Variants of a nanobody directed at a Microcystis HicB family antitoxin

The target is a type II toxin-antitoxin system HicB family antitoxin from Microcystis.

Target sequence: MNPTTDDFNGFSINIFQDEERDWIAYLVEMPSVSAFADSPQTALNQLILAWEGVKESYRQHGEEIPHLAMTKN

Starting nanobody (VHH), numbered sequentially rather than by an antibody scheme: QVQLVESGGGMVQPGGSLRLSCAASGFTRSNKNMSWVRRAPGKGPEWVSYIMTSRDITDYADSVKGRFTISRDNAKNTLYLQMNSLKPEDTALYYCARRIGGNGGLDYDIWGQGTQVTVSS

Predicted starting complex, target first:
Amino acid sequence: MNPTTDDFNGFSINIFQDEERDWIAYLVEMPSVSAFADSPQTALNQLILAWEGVKESYRQHGEEIPHLAMTKN
Amino acid sequence: QVQLVESGGGMVQPGGSLRLSCAASGFTRSNKNMSWVRRAPGKGPEWVSYIMTSRDITDYADSVKGRFTISRDNAKNTLYLQMNSLKPEDTALYYCARRIGGNGGLDYDIWGQGTQVTVSS
């Protein structure tokens, strides 16, 4: 079972292997939240940790955690 | 030994341009997830730009969008920041940064010494 956009407040996940055989995982709409590893599962796990760190930073500063806007015309 | 060395800073007039470089050495894997971060006098660090080199994906702080361009040259293991239409508020010490082990988001473990950019008339 793969994580969904709901695990990341609506942000989309992309995972791919680059030309150096590293697996890259990132939030498509917020790509500075990213990770890489030797396997796709490890890259995803690292992305989850990066996202948790981002959320904690916003909480510590009293700011609303980012989410992708759900309303479009 | 892993090192990041910034260069290309200087004094320019408002509206001017500078190109910063960040040379990386001692890495066995290249600088995949790199950022530019700046520190203005008396202020904390401010993220400026990010690049994921494998997909040509970039991102910018709102304050620099349309004026700054991040890029890199894998053969030279060098990261660049082209800064155009510079403003006095861009005055800062500019650092490149990366995280060993892949987390390129908010935790940077490797920083350079920085290169000073001063924008004034």

All structures and binding effects described here are computational predictions, and none is measured experimentally.

Mutant 1 carries K32->Y in the binder's CDR1 and S54->K/R55->E/D59->M in CDR2. Relative to the running best, here the starting design, these changes are predicted to make the nanobody a poorer binder. Each alters a charge, with a full reversal at position 55. Neither design can be placed reliably on the target, so contacts cannot explain the difference.

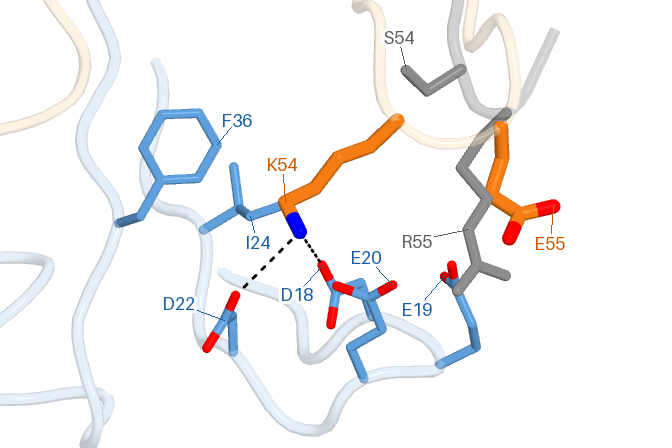
S54->K/R55->E near target D18, E19, E20 and D22, with old side chains in gray, new ones in orange and target residues in blue. Dashes in these pictures mark polar contacts in a single prediction; only those that persist from model to model count as bonds in the text.

In mutant 2, R29->F/N103->G is predicted to be detrimental to binding. CDR1 trades a positive charge for an aromatic ring, and CDR3 gives up an amide side chain for a more flexible backbone. The binding mode stays unresolved, and the effects of the two changes cannot be separated.

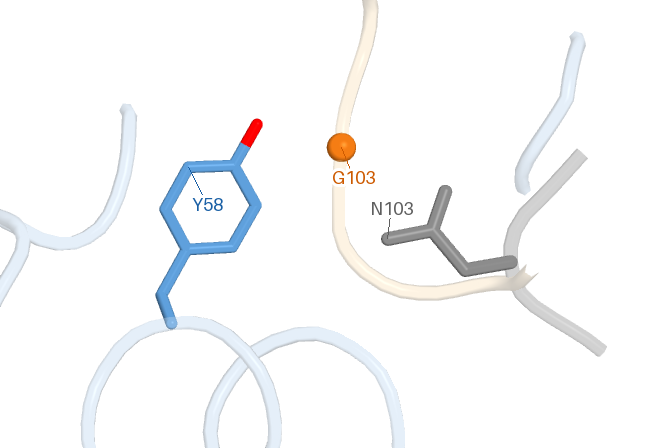
N103->G shown with target Y58.

With M52->V/G102->Y, mutant 3, predicted affinity goes down. A flexible CDR2 side chain becomes short and branched, while a CDR3 glycine acquires a large ring. Either could alter the shape of its loop, but there is no dependable complex in which to check this.

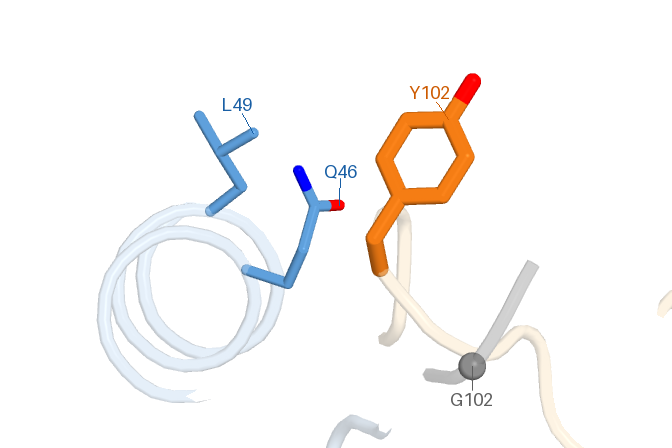
G102->Y shown with target Q46 and L49.

For mutant 4, S30->M/Y50->D/S54->D/R55->K, we expect weaker binding than the running best's. CDR1 gains a hydrophobic side chain, and CDR2 loses an aromatic ring and takes on two acids while staying positive at position 55. The placement is too uncertain to tie the loss to any contact.

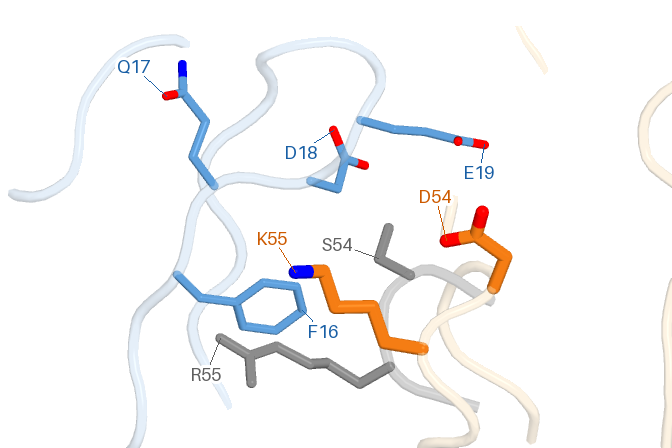
S54->D/R55->K beside target F16, Q17, D18 and E19.

Relative to the running best, N33->R/S54->D/G101->R/G104->S makes mutant 5 a poorer binder in the prediction. The changes span all three CDRs, adding two arginines and an aspartate. Replacing two glycines may also restrict the CDR3 backbone, although no reliable structure supports a particular cause.

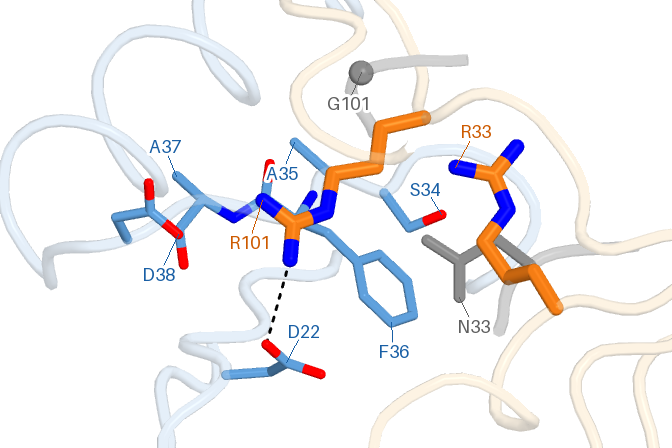
N33->R/G101->R with target D22 and the stretch from S34 to D38.

The computed effect of K32->D/N33->W, mutant 6, is detrimental to binding. These adjacent CDR1 changes reverse a charge and set a bulky indole beside it. Neither the old nor the new residues can be assigned partners on the target with confidence.

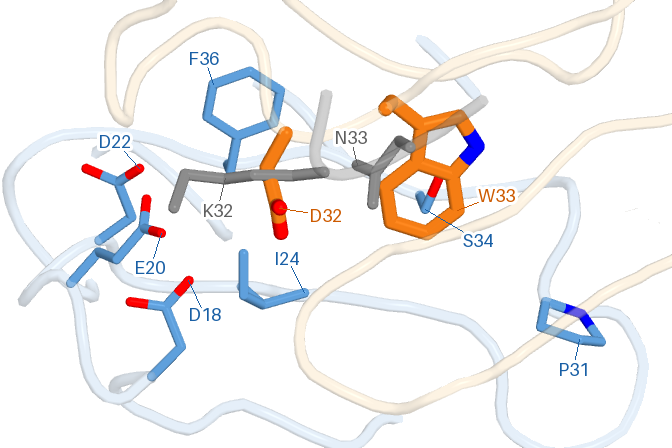
K32->D/N33->W with target D18, E20, D22, S34 and F36.

Predicted affinity falls with S54->D/G104->S, mutant 7. This repeats the CDR2 aspartate and CDR3 serine of mutant 5 without its arginines, so the pair is unfavorable by itself. With the pose undetermined, it is unclear whether the added charge or the lost glycine matters more.

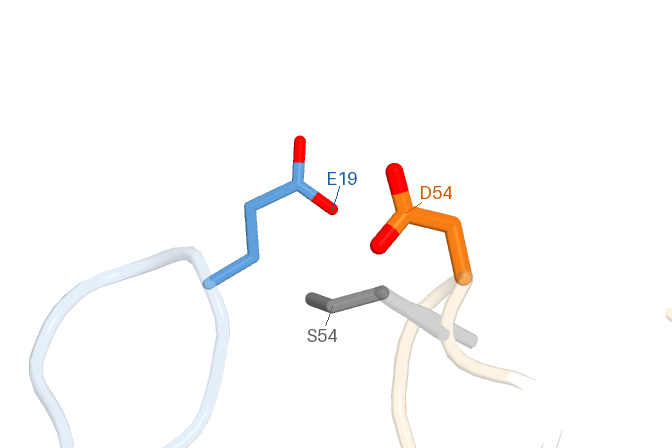
S54->D beside target E19.

For mutant 8, K32->Q/G102->W, binding is expected to be weaker than the running best's. Glutamine keeps a long polar side chain in CDR1 but removes its charge, and tryptophan adds considerable bulk to CDR3. The model offers no trustworthy contacts to account for the result.

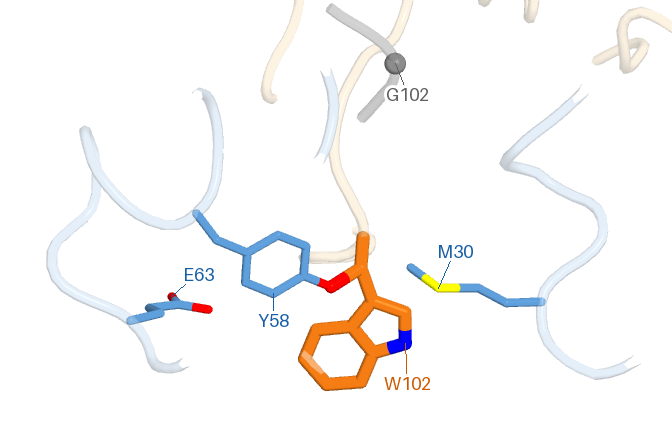
G102->W shown with target M30, Y58 and E63.

Compared with the running best, K32->R/T53->V/S54->Y/N103->G gives a poorer predicted binder in mutant 9. Position 32 stays positive, two small polar CDR2 residues become more hydrophobic, and CDR3 gains a glycine. Conserving the CDR1 charge does not make this combination favorable, and its orientation on the target remains uncertain.

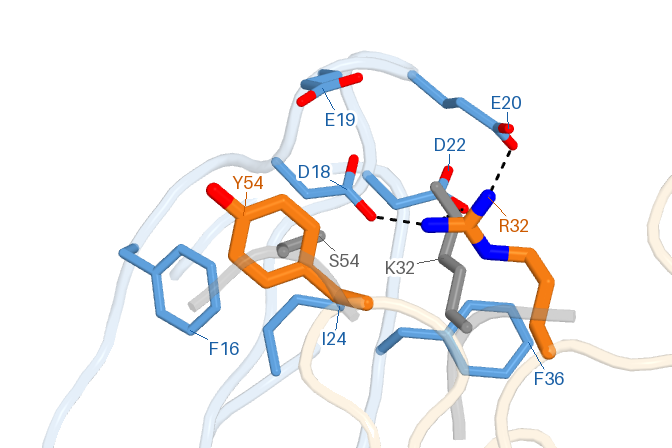
K32->R/S54->Y with target F16, D18, E20, D22 and F36.

In mutant 10, K32->L/S54->F/R55->V/L106->S is modelled as detrimental to binding. Hydrophobic side chains replace two basic residues and a serine in CDR1 and CDR2, while a CDR3 leucine becomes small and polar. No well-defined complex emerges to explain the loss.

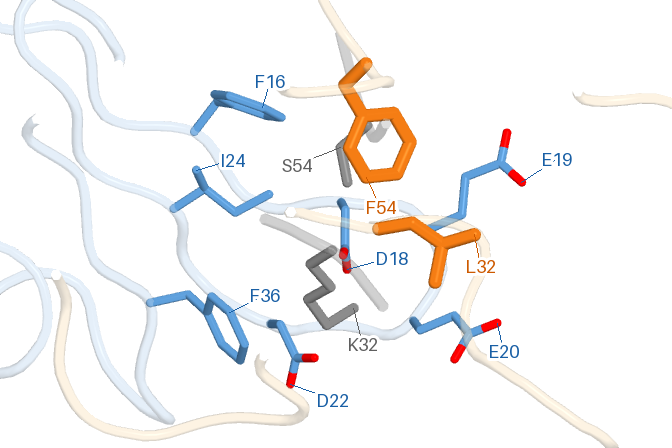
K32->L/S54->F with target F16, D18, D22, I24 and F36.

With Y50->F/I57->L/N103->F/L106->Y, mutant 11, predicted affinity is about level with the running best's. Unlike its parent, this mutant has an interpretable pose. In CDR2, F50 rests against target P31 and S32, and L57 against target Y26 and P31. In CDR3, Y106 meets V54 on a target helix, while F103 only grazes target L49. These largely nonpolar contacts bring no clear advantage, so the starting design remains the running best, with none of the changes so far carried forward.

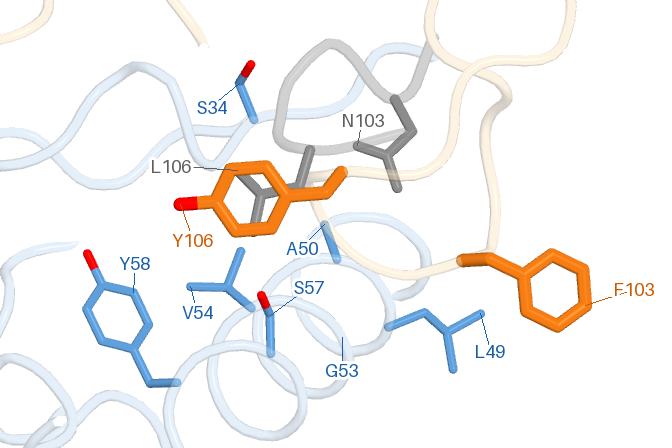
N103->F/L106->Y with target L49, A50, V54 and Y58.

For mutant 12, N33->A/R99->A, we expect stronger binding than the running best's. Where the parent has no settled pose, A33 in CDR1 now lies against F36 on a target strand, and A99 in CDR3 makes glancing contact with the same residue. One plausible reading is that removing the long, charged R99 lets the binder approach this aromatic surface, but neither change is tested alone. Both are carried forward in the new running best.

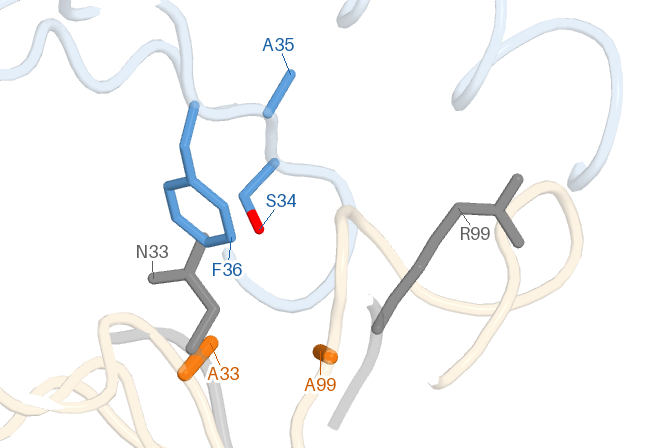
N33->A/R99->A beside target S34, A35 and F36.

Relative to this running best, R29->G/K32->Q/I57->V/G104->S is predicted to make mutant 13 a far poorer binder. Before the changes, binder R29 forms a salt bridge with target D22, and binder K32 pairs with target D18, E20 and D22 while leaning on F36. Binder I57 packs against target Y26 and P31, and binder G104 brushes target V54. The mutant has no reliable pose. Removing two positive charges from an acidic patch is a likely cause, though the shorter valine and the added serine may contribute.

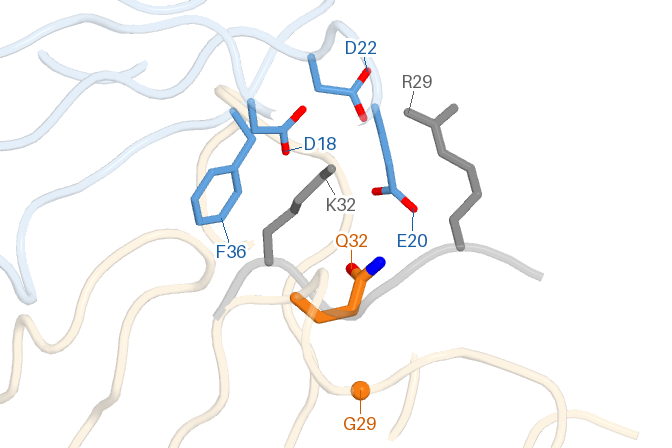
R29->G/K32->Q with target D18, E20, D22 and F36.

For predicted binding, R29->D/M52->F in mutant 14 is strongly detrimental. In the running best, binder R29 pairs with target D22, and binder M52 lies across target F16, I24 and Y26. The mutant can no longer be positioned with confidence. Aspartate would be expected to repel the acid that arginine attracts, and a rigid phenyl ring may fit the hydrophobic strand surface less well than methionine.

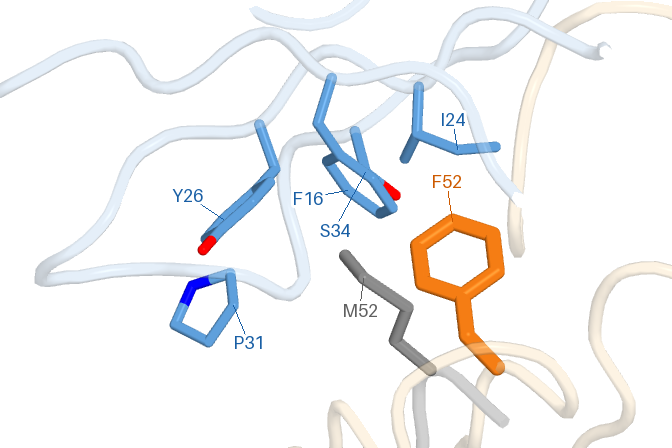
M52->F with target F16, I24, Y26, P31 and S34.

Predicted affinity drops sharply with I57->M/D59->H/A99->V/G105->H, mutant 15. In the parent's CDR2, I57 contacts target Y26 and P31, while D59 sits against target P31 and S32 and hydrogen bonds to the serine's side chain and backbone. In CDR3, A99 and G105 lightly touch target F36 and A50, respectively. Larger residues at these close approaches may crowd the interface, but the mutant's pose is uncertain and no single change can be blamed. Mutant 12 remains the running best.

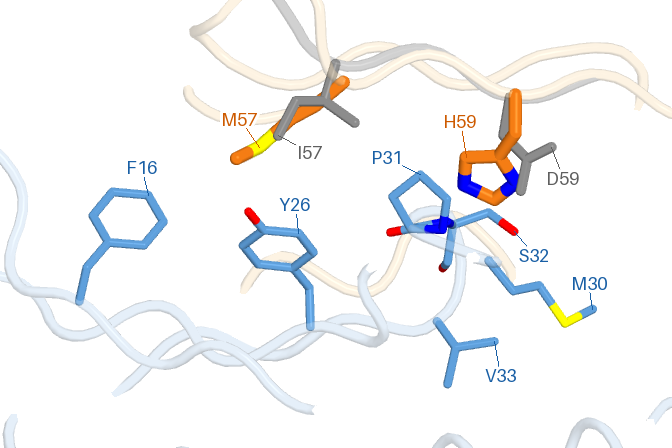
I57->M/D59->H with target F16, Y26, M30, P31 and S32.

For mutant 16, A33->R/M52->I/G101->R/N103->G, binding is expected to be stronger than the running best's. Binder R33 keeps the alanine's contact with target F36, extends it to A35, and hydrogen bonds to the backbone and side chain of target S34. Binder I52 retains target I24 and Y26 but lacks the methionine's contact with F16. In CDR3, where G101 only skims target S34 to F36, R101 packs against target F36 and A37 and forms a salt bridge with D38. Binder G103 exchanges the asparagine's marginal contact with target A50 for a hydrogen bond from its backbone to target Q46.

Elsewhere, binder G102 gains a backbone-to-backbone hydrogen bond with target F36, and binder K32 and L106 reach target I24 and S32, respectively. Closer engagement of the target strand around F36 probably underlies the gain, though no change is isolated. R33 and R101 also occur in mutant 5, and G103 in mutants 2 and 9, all of which retain R99, so their value may depend on the surrounding residues. All four changes are carried forward.

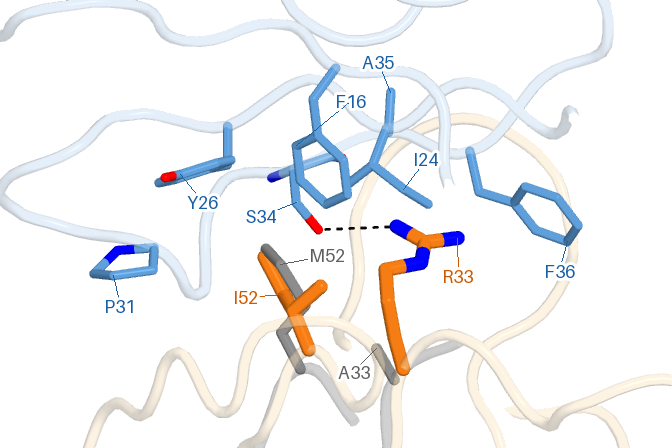
A33->R/M52->I with target F16, I24, Y26, S34, A35 and F36.

Relative to the running best, S30->G/D59->M makes mutant 17 a better predicted binder. In CDR1, S30 hydrogen bonds to target E20 through both backbone and side chain, whereas G30 has only a faint contact with target F36. In CDR2, M59 gives up the aspartate's hydrogen bonds to target S32 but covers target M30 as well as P31 and S32.

Binder R33 also gains a hydrogen bond to the backbone of target S32 and shifts its packing from target A35 to S34, and binder S54 meets target D18. Binder K32 and R101 lose their packing against target I24 and A37, respectively. Methionine may suit the partly hydrophobic target loop better than a carboxylate, which is costly to desolvate. However, it is not tested alone, and it does not rescue the combination in mutant 1. Both changes are kept in the new running best.

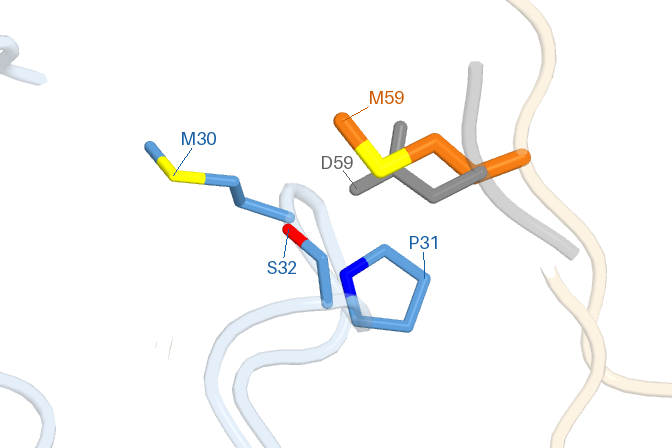
D59->M beside target M30, P31 and S32.

In mutant 18, R33->Y/G104->S is computed to be highly detrimental to binding. The parent's R33 hydrogen bonds to target S32 and S34 and lies against F36, while its G104 sits at the edge of contact with target S32, V33, A50 and V54. The mutant lacks a dependable pose. Tyrosine cannot reproduce arginine's array of hydrogen-bond donors, and serine may crowd or stiffen CDR3, so either change could be responsible.

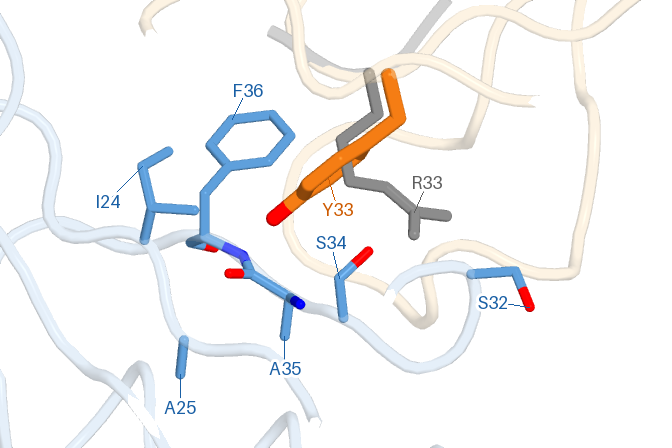
R33->Y with target I24, S32, S34, A35 and F36.

With R33->K/Y50->F, mutant 19, predicted affinity falls steeply. In the running best, binder R33 and Y50 both hydrogen bond to target S34, and Y50 also bonds to the backbone of target P31 while resting on P31 and S32. The mutant's placement is unresolved. Lysine keeps the charge without the guanidinium group, and phenylalanine keeps the ring without the hydroxyl, which suggests that the hydrogen bonds matter. F50 is tolerated in the different background of mutant 11, so the loss cannot be assigned to it alone.

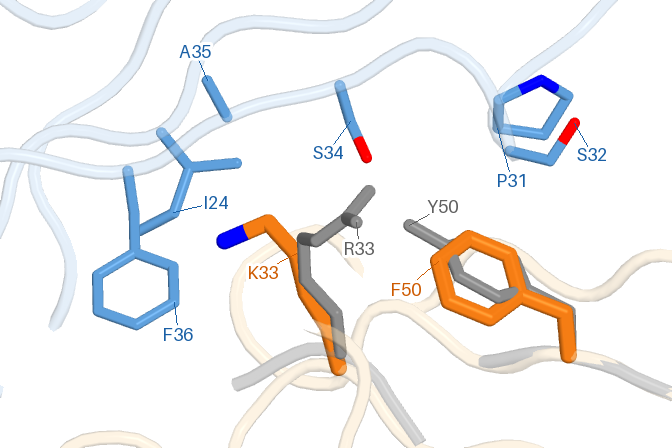
R33->K/Y50->F with target P31, S32, S34 and F36.

The best design overall is mutant 17, which differs from the start by S30->G/N33->R/M52->I/D59->M/R99->A/G101->R/N103->G. It is predicted to bind far better than the starting design, and its interface is modelled with moderate confidence.

Final sequence: QVQLVESGGGMVQPGGSLRLSCAASGFTRGNKRMSWVRRAPGKGPEWVSYIITSRDITMYADSVKGRFTISRDNAKNTLYLQMNSLKPEDTALYYCARAIRGGGGLDYDIWGQGTQVTVSS

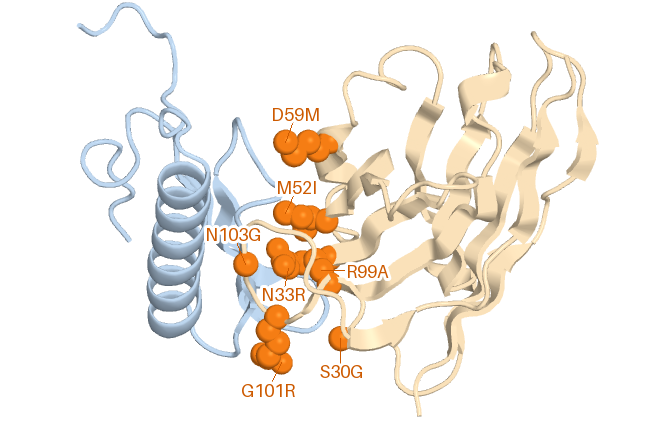
The whole final complex, with the target in pale blue, the binder in pale orange and side chains that differ from the start as orange spheres.

The predictions favor a binder that meets the target's acidic patch with basic side chains: R29 at target D22, K32 at target D18, E20 and D22, and R55 at target E19. Beside these, they favor aliphatic CDR2 residues, with I52 on target I24 and Y26, I57 on target F16, Y26 and P31, and M59 on the target loop from M30 to S32. Binder R33 and Y50 supply hydrogen bonds to target S34 and the nearby backbone. CDR3 pairs with the target strand backbone to backbone, in the final model through R101 with target F36 and G103 with target S34, and the favored designs keep a small alanine at binder position 99.

The predictions disfavor combinations that neutralize or reverse the charges at binder positions 29 and 32, put an aromatic ring at 52, or strip the hydrogen-bonding groups from R33 and Y50. Every mutant that enlarges binder G102, G104 or G105 also fares worse, so these are best left as glycine. Because each mutant combines several changes, these preferences for individual positions remain inferences.